User: My target is an O-methyltransferase, and the binder is an antibody Fv. Where do they meet?

Target: MRRQPLSPLSFSDETHRTLHIMEKYQPLLKQLEKTATQYTNIAPENGQFLSILIGAIKAQNVLEVGTSNGYSSIWIAAALKKTGGRLITLEFDPTRAAEAEAHLQEVGLDGIVEVRVGNALDEIPKCDATFDLVFLDAEKSEYRRYLELVLPNIRSGGLIVADDTVTMRDEMPDYIEYVFNTPTLHSVDIPLDDGVILSYKTDPFCSITC

Starting design: VH: QVQLQESGPGLVKPSETLSLTCTVSGFSVSSGELHWVRQAPGKGLEWLGVIYGSGVTDYNTPFTSRLTISVDTSKNQFSLKLSSVTAADTAVYYCAREKQDAFEHWGQGTLVTVSS VL: EIVLTQSPDFQSVTPKEKVTITCRASQSVHNFLHWYQQKPDQSPKLLIKHASTLESGIPSRFSGSGSGTDFTLTINSLEAEDAATYYCQQSLNLPWTFGQGTKLEIK

This is the structural model for those sequences.
């Protein structure tokens, strides 16, 4: 059923257009979607999902592990622009990192994104920030290692989003065991695109029901 | 060569609707982020709103009930309508093209006076 | 709404001197801060985007610096044609807002 305000004859109501901040980025996002398989980019709905989470928790600091050509970085950074936050994104391949930086510059988001080139296992410990959300989308067999390294720097109440958890599940059995059995992590499988696991970090002095 | 040019009546009576058109050349109105900005005589700049290539709009809060920005792709124009005007709406009105969050190109501006 | 406060409101300056204009944001805007020059009876003209990136065609005596809440526009070796009003503008959040302006005059 369609929501009816009285419809002004236009749909310019701010509440109806809650996603319009992304409008200015759509031309570049659509262009990058044409090469999504080559760069192993997330689907547009996964970008939208991340954007919604960032808005909902008013995230100020986000870590992305796996930049590729910057497709998901644009989704995340555009949402952070609204919250006033920043993104650190880690990419092993310096050629892909340079492509990501160029795309972020093209749309004016480079000022809230720091692209770091290197092995994520080496770069995560160098991050001197408390993160509200961590997005894992790099080497699937290393997801547990990535999370263990960053977990002390994720705030209580922070979120972890792991991508490809259905289609690549056999490559991350230790991550699956970890996030579903660690008492301070509350996790759920979400059947979005190639699968997502969303995890919530609780205060170690608080019960699951807090 | 990107150019923007405002046009419309220079005098509008109180309570009526201010209506301006920006004619654009050097790019398509459907491919850009297009803004209206105004400046009361002797005062600073005030952002009014934006229309995106998709037709989606965002308006500055005091204007949400009175302002309409629209596009005419066949004429490569976009327009502003501000209803129920008062003397406080007397200003130079600029159309501007945004690139990377900054106003790279501006029209020359048109003065609109609201007076009985 | 993010308020931008410029300092000073007015400044009278001798040619060839260095001029510094500041802009302070009521909350962090990262580098989403831009500078414009407006001469009498003219449209604003973009000078600096994203705090420090000089726009094409703008003389190199203009520079911008800062991030977060405190920003500076610098004119090294002021020229007579630089007499104008200068505005900062933030693009972090809607509504986009401008500073109140800084008028530079030549002594």
């Amino acid at each position: 059923m369609r929501r009816q305000p009285l419809s002004p004859l236009s749909f310019s109501d701010e509440t109806h257009r809650t996603l319009h901040i992304m409008e200015k980025y759509q031309p570049l996002l659509k262009q990058l979607e044409k090469t999504a398989t080559q760069y192993t980019n997330i689907a547009p709905e996964n970008g939208q999902f991340l954007s919604i989470l960032i808005g909902a928790i008013k995230a100020q600091n986000v870590l992305e592990v796996g930049t590729s050509n910057g497709y998901s970085s644009i989704w995340i950074a555009a949402a952070l622009k609204k919250t006033g936050g920043r993104l650190i994104t880690l990419e092993f391949d310096p050629t892909r990192a340079a492509e990501a930086e160029a795309h972020l510059q093209e749309v004016g988001l480079d000022g809230i994104v720091e692209v770091r080139v290197g092995n994520a296992l080496d770069e995560i410990p160098k991050c001197d920030a408390t993160f509200d959300l961590v997005f894992l989308d790099a080497e699937k067999s290393e997801y547990r290692r990535y999370l263990e390294l960053v977990l002390p720097n994720i705030r209580s109440g922070g979120l972890i989003v792991a991508d490809d958890t259905v289609t690549m599940r056999d490559e991350m059995p230790d991550y699956i065991e970890y996030v579903f059995n660690t008492p301070t992590l509350h996790s759920v499988d979400i059947p979005l695109d190639d699968g997502v696991i969303l995890s919530y970090k609780t205060d170690p002095f608080c019960s699951i029901t807090c | 060569q990107v150019q923007l040019q405002e046009s419309g009546p220079g005098l509008v009576k109180p309570s009526e609707t201010l209506s301006l058109t920006c004619t654009v050349s050097g790019f398509s109105v459907s491919s850009g982020e297009l803004h209206w900005v105004r400046q009361a005589p002797g005062k600073g700049l005030e952002w009014l709103g934006v229309i995106y290539g998709s037709g989606v709009t965002d308006y500055n809060t005091p204007f949400t009930s009175r302002l309409t920005i629209s596009v005419d792709t066949s004429k490569n124009q976009f327009s502003l309508k501000l209803s129920s005007v008062t003397a406080a709406d007397t200003a130079v009105y600029y159309c501007a093209r945004e690139k990377q969050d900054a106003f790279e190109h501006w029209g020359q501006g048109t003065l609109v006076t609201v007076s009985s | 709404e993010i308020v931008l406060t410029q300092s000073p409101d007015f400044q009278s300056v001798t040619p060839k001197e260095k001029v510094t204009i500041t802009c302070r944001a009521s909350q962090s805007v990262h580098n989403f801060l831009h500078w414009y020059q407006q001469k009498p009876d003219q449209s604003p003209k973009l000078l600096i985007k994203h705090a420090s990136t000089l726009e094409s065609g703008i003389p190199s005596r203009f520079s911008g610096s800062g991030s977060g809440t405190d920003f500076t526009l610098t004119i090294n070796s002021l020229e007579a044609e630089d007499a104008a009003t200068y505005y900062c503008q933030q693009s972090l959040n809607l509504p986009w807002t401008f500073g109140q302006g800084t008028k530079l005059e030549i002594k």

Advisor: The modelled site is mostly helical, around target H20 to P27, K81 to G84 and E106 to I112. Structures and binding outcomes alike are predictions from computer-generated interfaces, not measurements. Numbering is sequential along each chain, and binder residues are marked VH or VL. Each candidate is built on and compared with the reference, the best design so far.

User: Does VH E33D + VL N31R improve or worsen binding?

Advisor: It is predicted to worsen it, so the starting design remains the reference. VH E33 rests against target K24, while VL N31 only grazes target G111. One side chain shortens and the other becomes long and positive, but the candidate cannot be placed reliably, leaving the cause open.

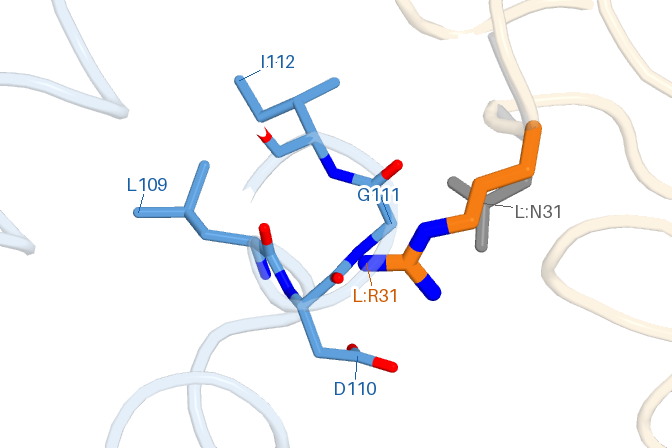
VL N31R is overlaid on the reference pose near target L109 to I112, with the old side chain gray, the new one orange and target residues blue. Only one of the repeated predictions is pictured each time, with dashes for its possible hydrogen bonds; the discussion ignores those that don't recur across predictions.

User: Would VH E33N + VL S91G lose grip on the target?

Advisor: No, its predicted grip tightens, and it becomes the reference. VH N33 still lies against target K24, VL G91 keeps the backbone hydrogen bond to target K81, and VH Q100 gains contact with target V107. A backbone bond needs no side chain, so the serine may be dispensable, though neither substitution can be credited alone.

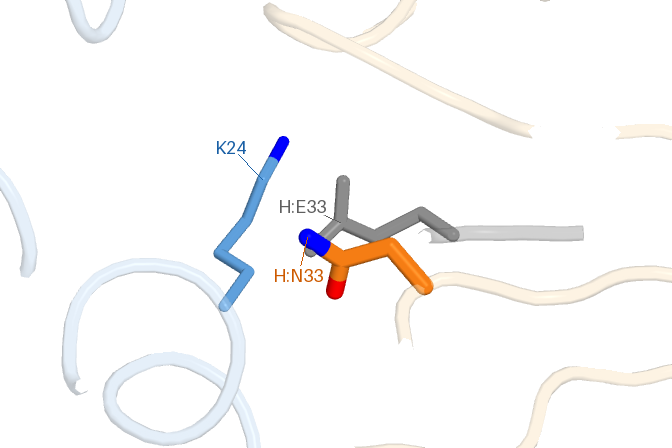
VH E33N is shown beside target K24.

User: Does VH N33E + VL N93Q hold on more tightly?

Advisor: Seemingly not; its modelled grip loosens sharply. In the reference, VH N33 meets target K24 and VL N93 brushes target K82. Glutamate near lysine sounds attractive, but no dependable pose emerges to show what either longer side chain does.

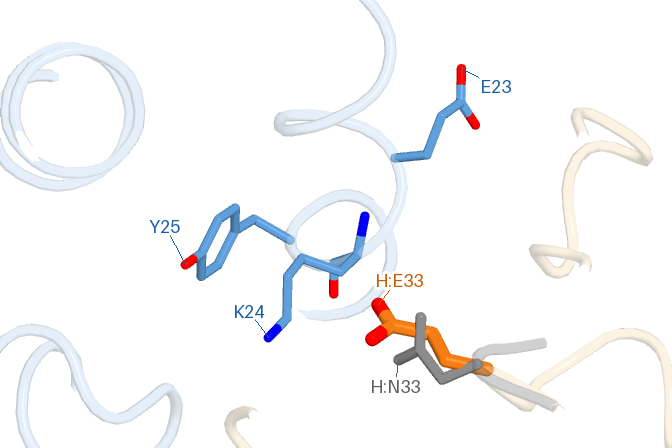
VH N33E is overlaid on the reference pose near target E23, K24 and Y25.

User: Does VH T57L + VH D101W make it bind better?

Advisor: No, predicted binding is far worse. VH T57 only skims target H16 and H20, but VH D101 forms salt bridges with both target K24 and K81. The new placement is uncertain; plausibly, a bulky, neutral tryptophan cannot replace a negative charge shared between lysines.

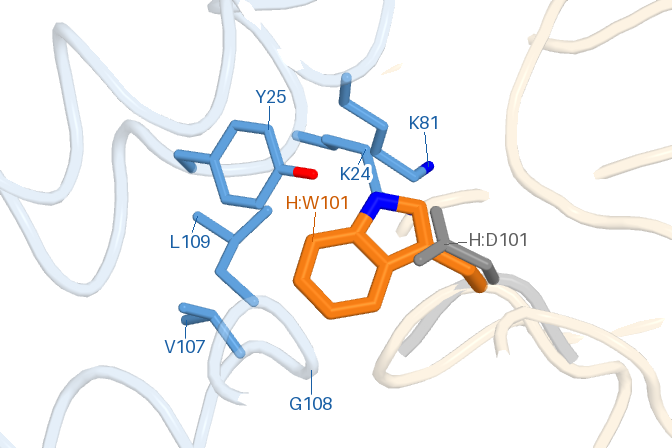
VH D101W is overlaid on the reference pose among target K24, K81 and V107.

User: What is the expected effect of VL N31K + VL G91S?

Advisor: It is expected to diminish binding greatly. VL N31 lies at the fringe, by target G111, while the VL G91 backbone bonds to target K81. Added positive charge or the restored serine might disturb this region, but without a trustworthy pose that is conjecture.

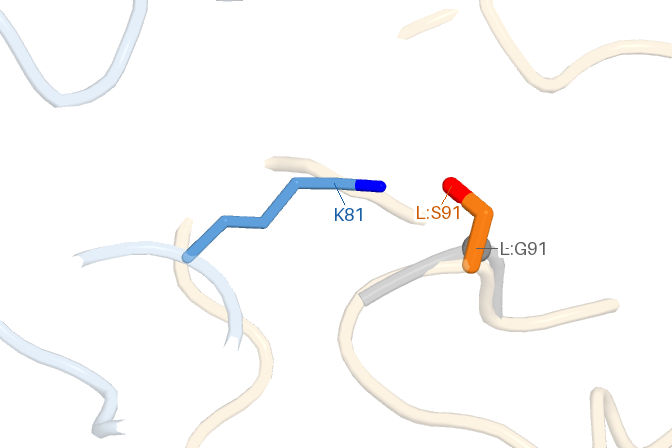
VL G91S is overlaid on the reference pose beside target K81.

User: Assess whether VH E98D + VH Q100A damages binding.

Advisor: It doesn't; predicted binding improves greatly, making this the reference. VH D98 keeps the salt bridge to target K24 with a shorter side chain. VH A100 gives up glutamine's hydrogen bonds to the backbone of target Q105 and E106, retaining only the packing against V107. Smaller residues may let this loop, CDR-H3, settle more comfortably, although the contacts alone don't explain the gain.

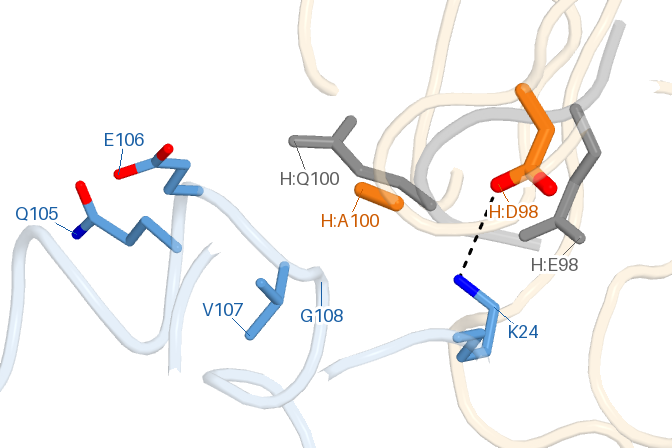
VH E98D + VH Q100A is shown with target K24 and Q105 to G108.

User: Is binding better or worse with VH Y52N + VH D98E?

Advisor: Much worse, by prediction. The VH Y52 ring lies against target E23 and K24, and VH D98 pairs with that same lysine. The candidate has no reliable pose, but losing the aromatic surface and lengthening the acid could both unsettle the fit there.

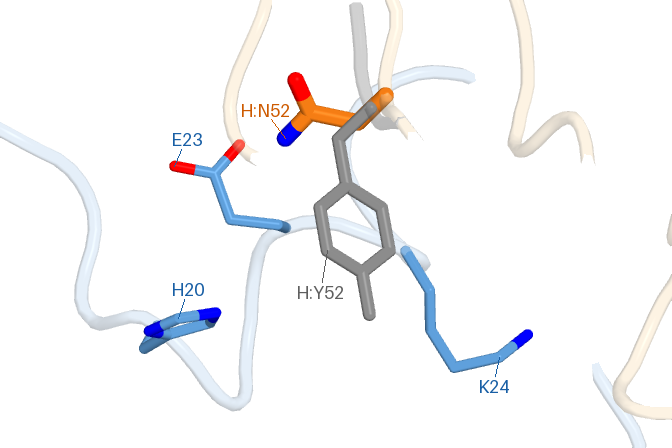
VH Y52N is overlaid on the reference pose near target H20, E23 and K24.

User: Would VH A100K + VL L92D loosen the grip?

Advisor: Yes, the computed grip loosens considerably. VH A100 touches target V107, and VL L92 leans on target K81. Both substitutions put charge where nonpolar side chains provide packing, which may be the trouble, though the new arrangement is unresolved.

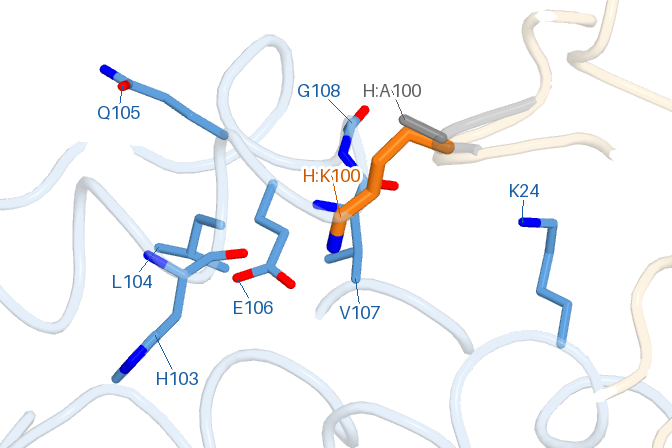
VH A100K is overlaid on the reference pose near target K24 and H103 to G108.

User: Does VL N31S + VL F32H give a tighter hold?

Advisor: Seemingly not; the predicted hold is much weaker. VL N31 hardly reaches target G111, whereas VL F32 sits against target K81. A smaller, more polar histidine may cover the lysine's hydrocarbon stem less well, but there is no dependable pose to confirm it.

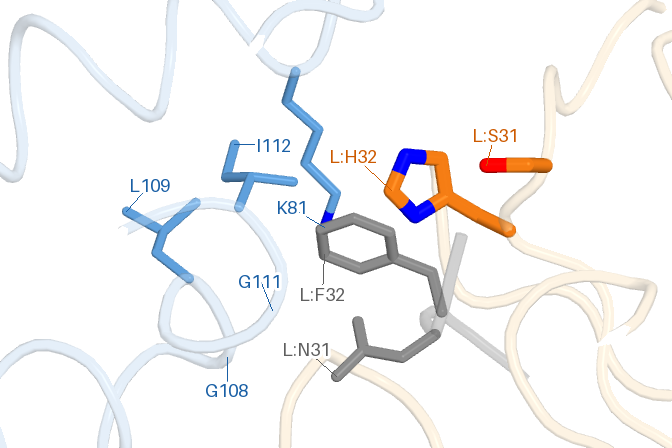
VL N31S + VL F32H is shown with target K81, G111 and I112.

User: Does binding go up with VH S54K + VL L92E?

Advisor: No, predicted binding drops steeply. VH S54 hydrogen-bonds to target E23; its lysine replacement instead sits near target K30, where like charges probably repel. VL E92 only grazes target K81 and G84, losing leucine's packing against K81. VH Y59 gains a backbone hydrogen bond to target R17, while VH D58 loses packing against target H20.

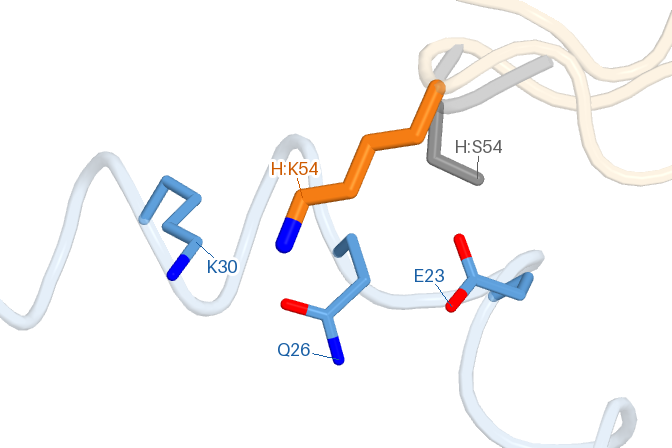
VH S54K is shown near target E23, Q26 and K30, with the reference overlaid on the candidate's pose.

User: What should I expect from VH D58R + VL H30D?

Advisor: Binding is expected to fall substantially. VH D58 hydrogen-bonds to target H20 and rests against it, while VL H30 touches target G84. Long, positive arginine may suit that histidine poorly, though the candidate's placement is too uncertain to tell.

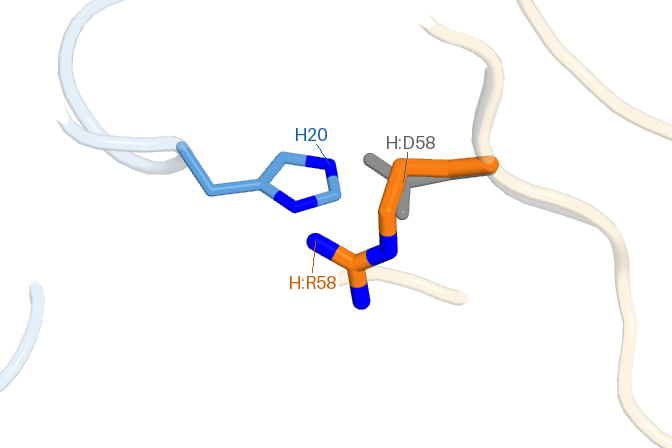
VH D58R is overlaid on the reference pose beside target H20.

User: Does VH N33E + VL H30Y damage binding?

Advisor: It does; predicted binding suffers badly. In the current reference, VH N33 hydrogen-bonds to the backbone of target K24, and glutamate trades that bond for a salt bridge with K24. VL Y30 keeps contact with target G84, adds T83 and bonds to the K82 backbone. These gains don't explain the outcome, but the pose shifts, so they may come at the expense of overall fit.

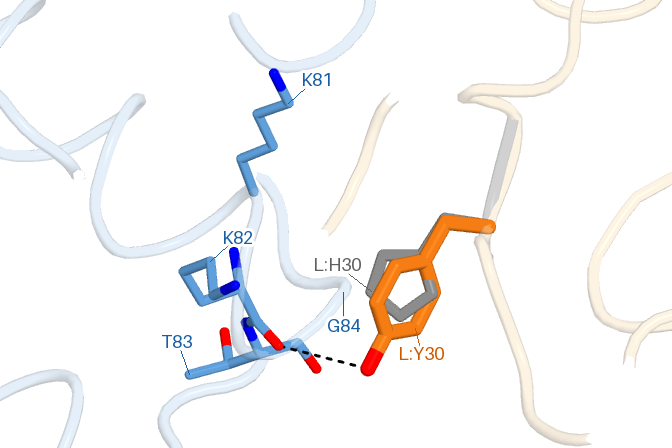
VL H30Y is shown near target K81 to G84, with the reference overlaid on the candidate's pose.

User: Can you tell me whether VL H30N + VL T53K improves or worsens binding?

Advisor: It improves predicted binding and becomes the reference. VL T53 has no consistent partner, whereas lysine reaches target D110 to form a salt bridge. VH K99 also gains packing and a salt bridge with target E106, plus a backbone hydrogen bond to target K24. These plausibly outweigh the fainter contact of VL N30 with target G84 and the lost packing of VH V56 against target H20.

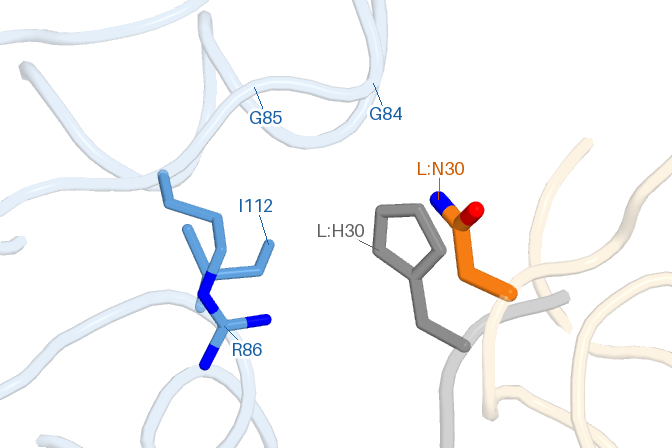
VL H30N is shown with target G84, G85, R86 and I112.

User: If VL G91S + VL N93F were made, would it lose grip?

Advisor: Yes, its grip is predicted to loosen, so the reference stays. VL S91 preserves the backbone bond to target K81, but phenylalanine cannot make the hydrogen bond that VL N93 now forms with target K82, and finds no steady partner. That loss may matter more than VH V56 regaining contact with target H20.

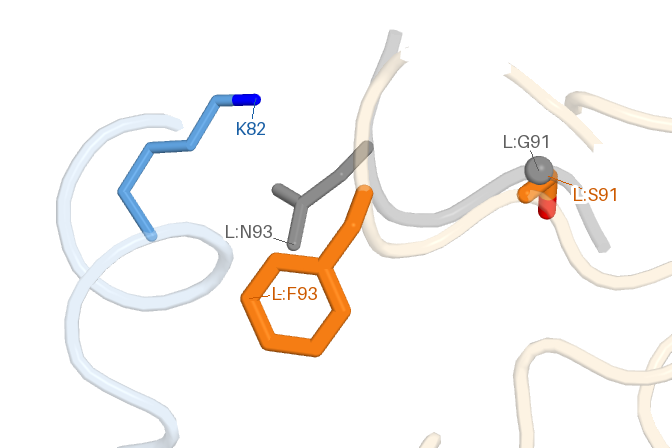
VL G91S + VL N93F is shown with target K82.

User: Which design comes out best, and what does this target want?

Advisor: The best carries VH E33N + VH E98D + VH Q100A + VL H30N + VL T53K + VL S91G. It is predicted to bind far better than the start, with a confidently modelled interface.

Final design: VH: QVQLQESGPGLVKPSETLSLTCTVSGFSVSSGNLHWVRQAPGKGLEWLGVIYGSGVTDYNTPFTSRLTISVDTSKNQFSLKLSSVTAADTAVYYCARDKADAFEHWGQGTLVTVSS VL: EIVLTQSPDFQSVTPKEKVTITCRASQSVNNFLHWYQQKPDQSPKLLIKHASKLESGIPSRFSGSGSGTDFTLTINSLEAEDAATYYCQQGLNLPWTFGQGTKLEIK

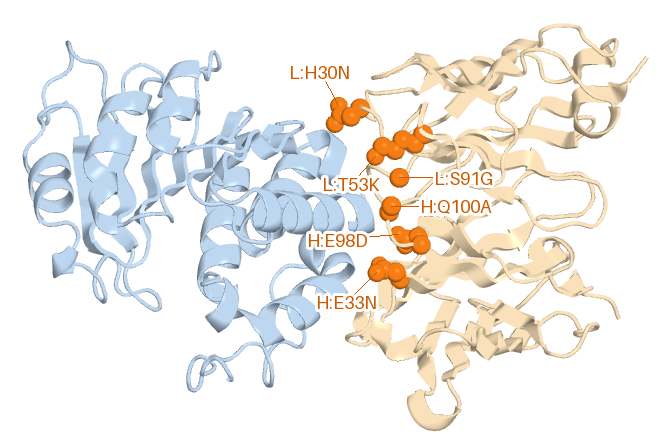
The final complex shows the target in pale blue and the binder in pale orange, with side chains that differ from the start as orange spheres.

The predictions favor surrounding target K24 and K81 with short acids and packing surfaces. VH D98 and VH D101 supply the charge, while VH Y52, VL F32 and VL L92 supply aromatic or aliphatic packing. Around them, compact polar residues make hydrogen bonds: VH N33 to target K24, VH S54 to target E23, VH D58 to target H20 and VL N93 to target K82. Lysines fit where they meet acids, as VH K99 does with target E106 and VL K53 with target D110. Small residues appear preferable at VH 100 and VL 91.

The predictions disfavor candidates that restore glutamate at VH 33, put an acid at VL 92, add positive charge at VH 54, VH 58, VH 100 or VL 31, or replace VH Y52, VH D101 or VL F32. Because the substitutions come in pairs, each single-position preference remains an inference.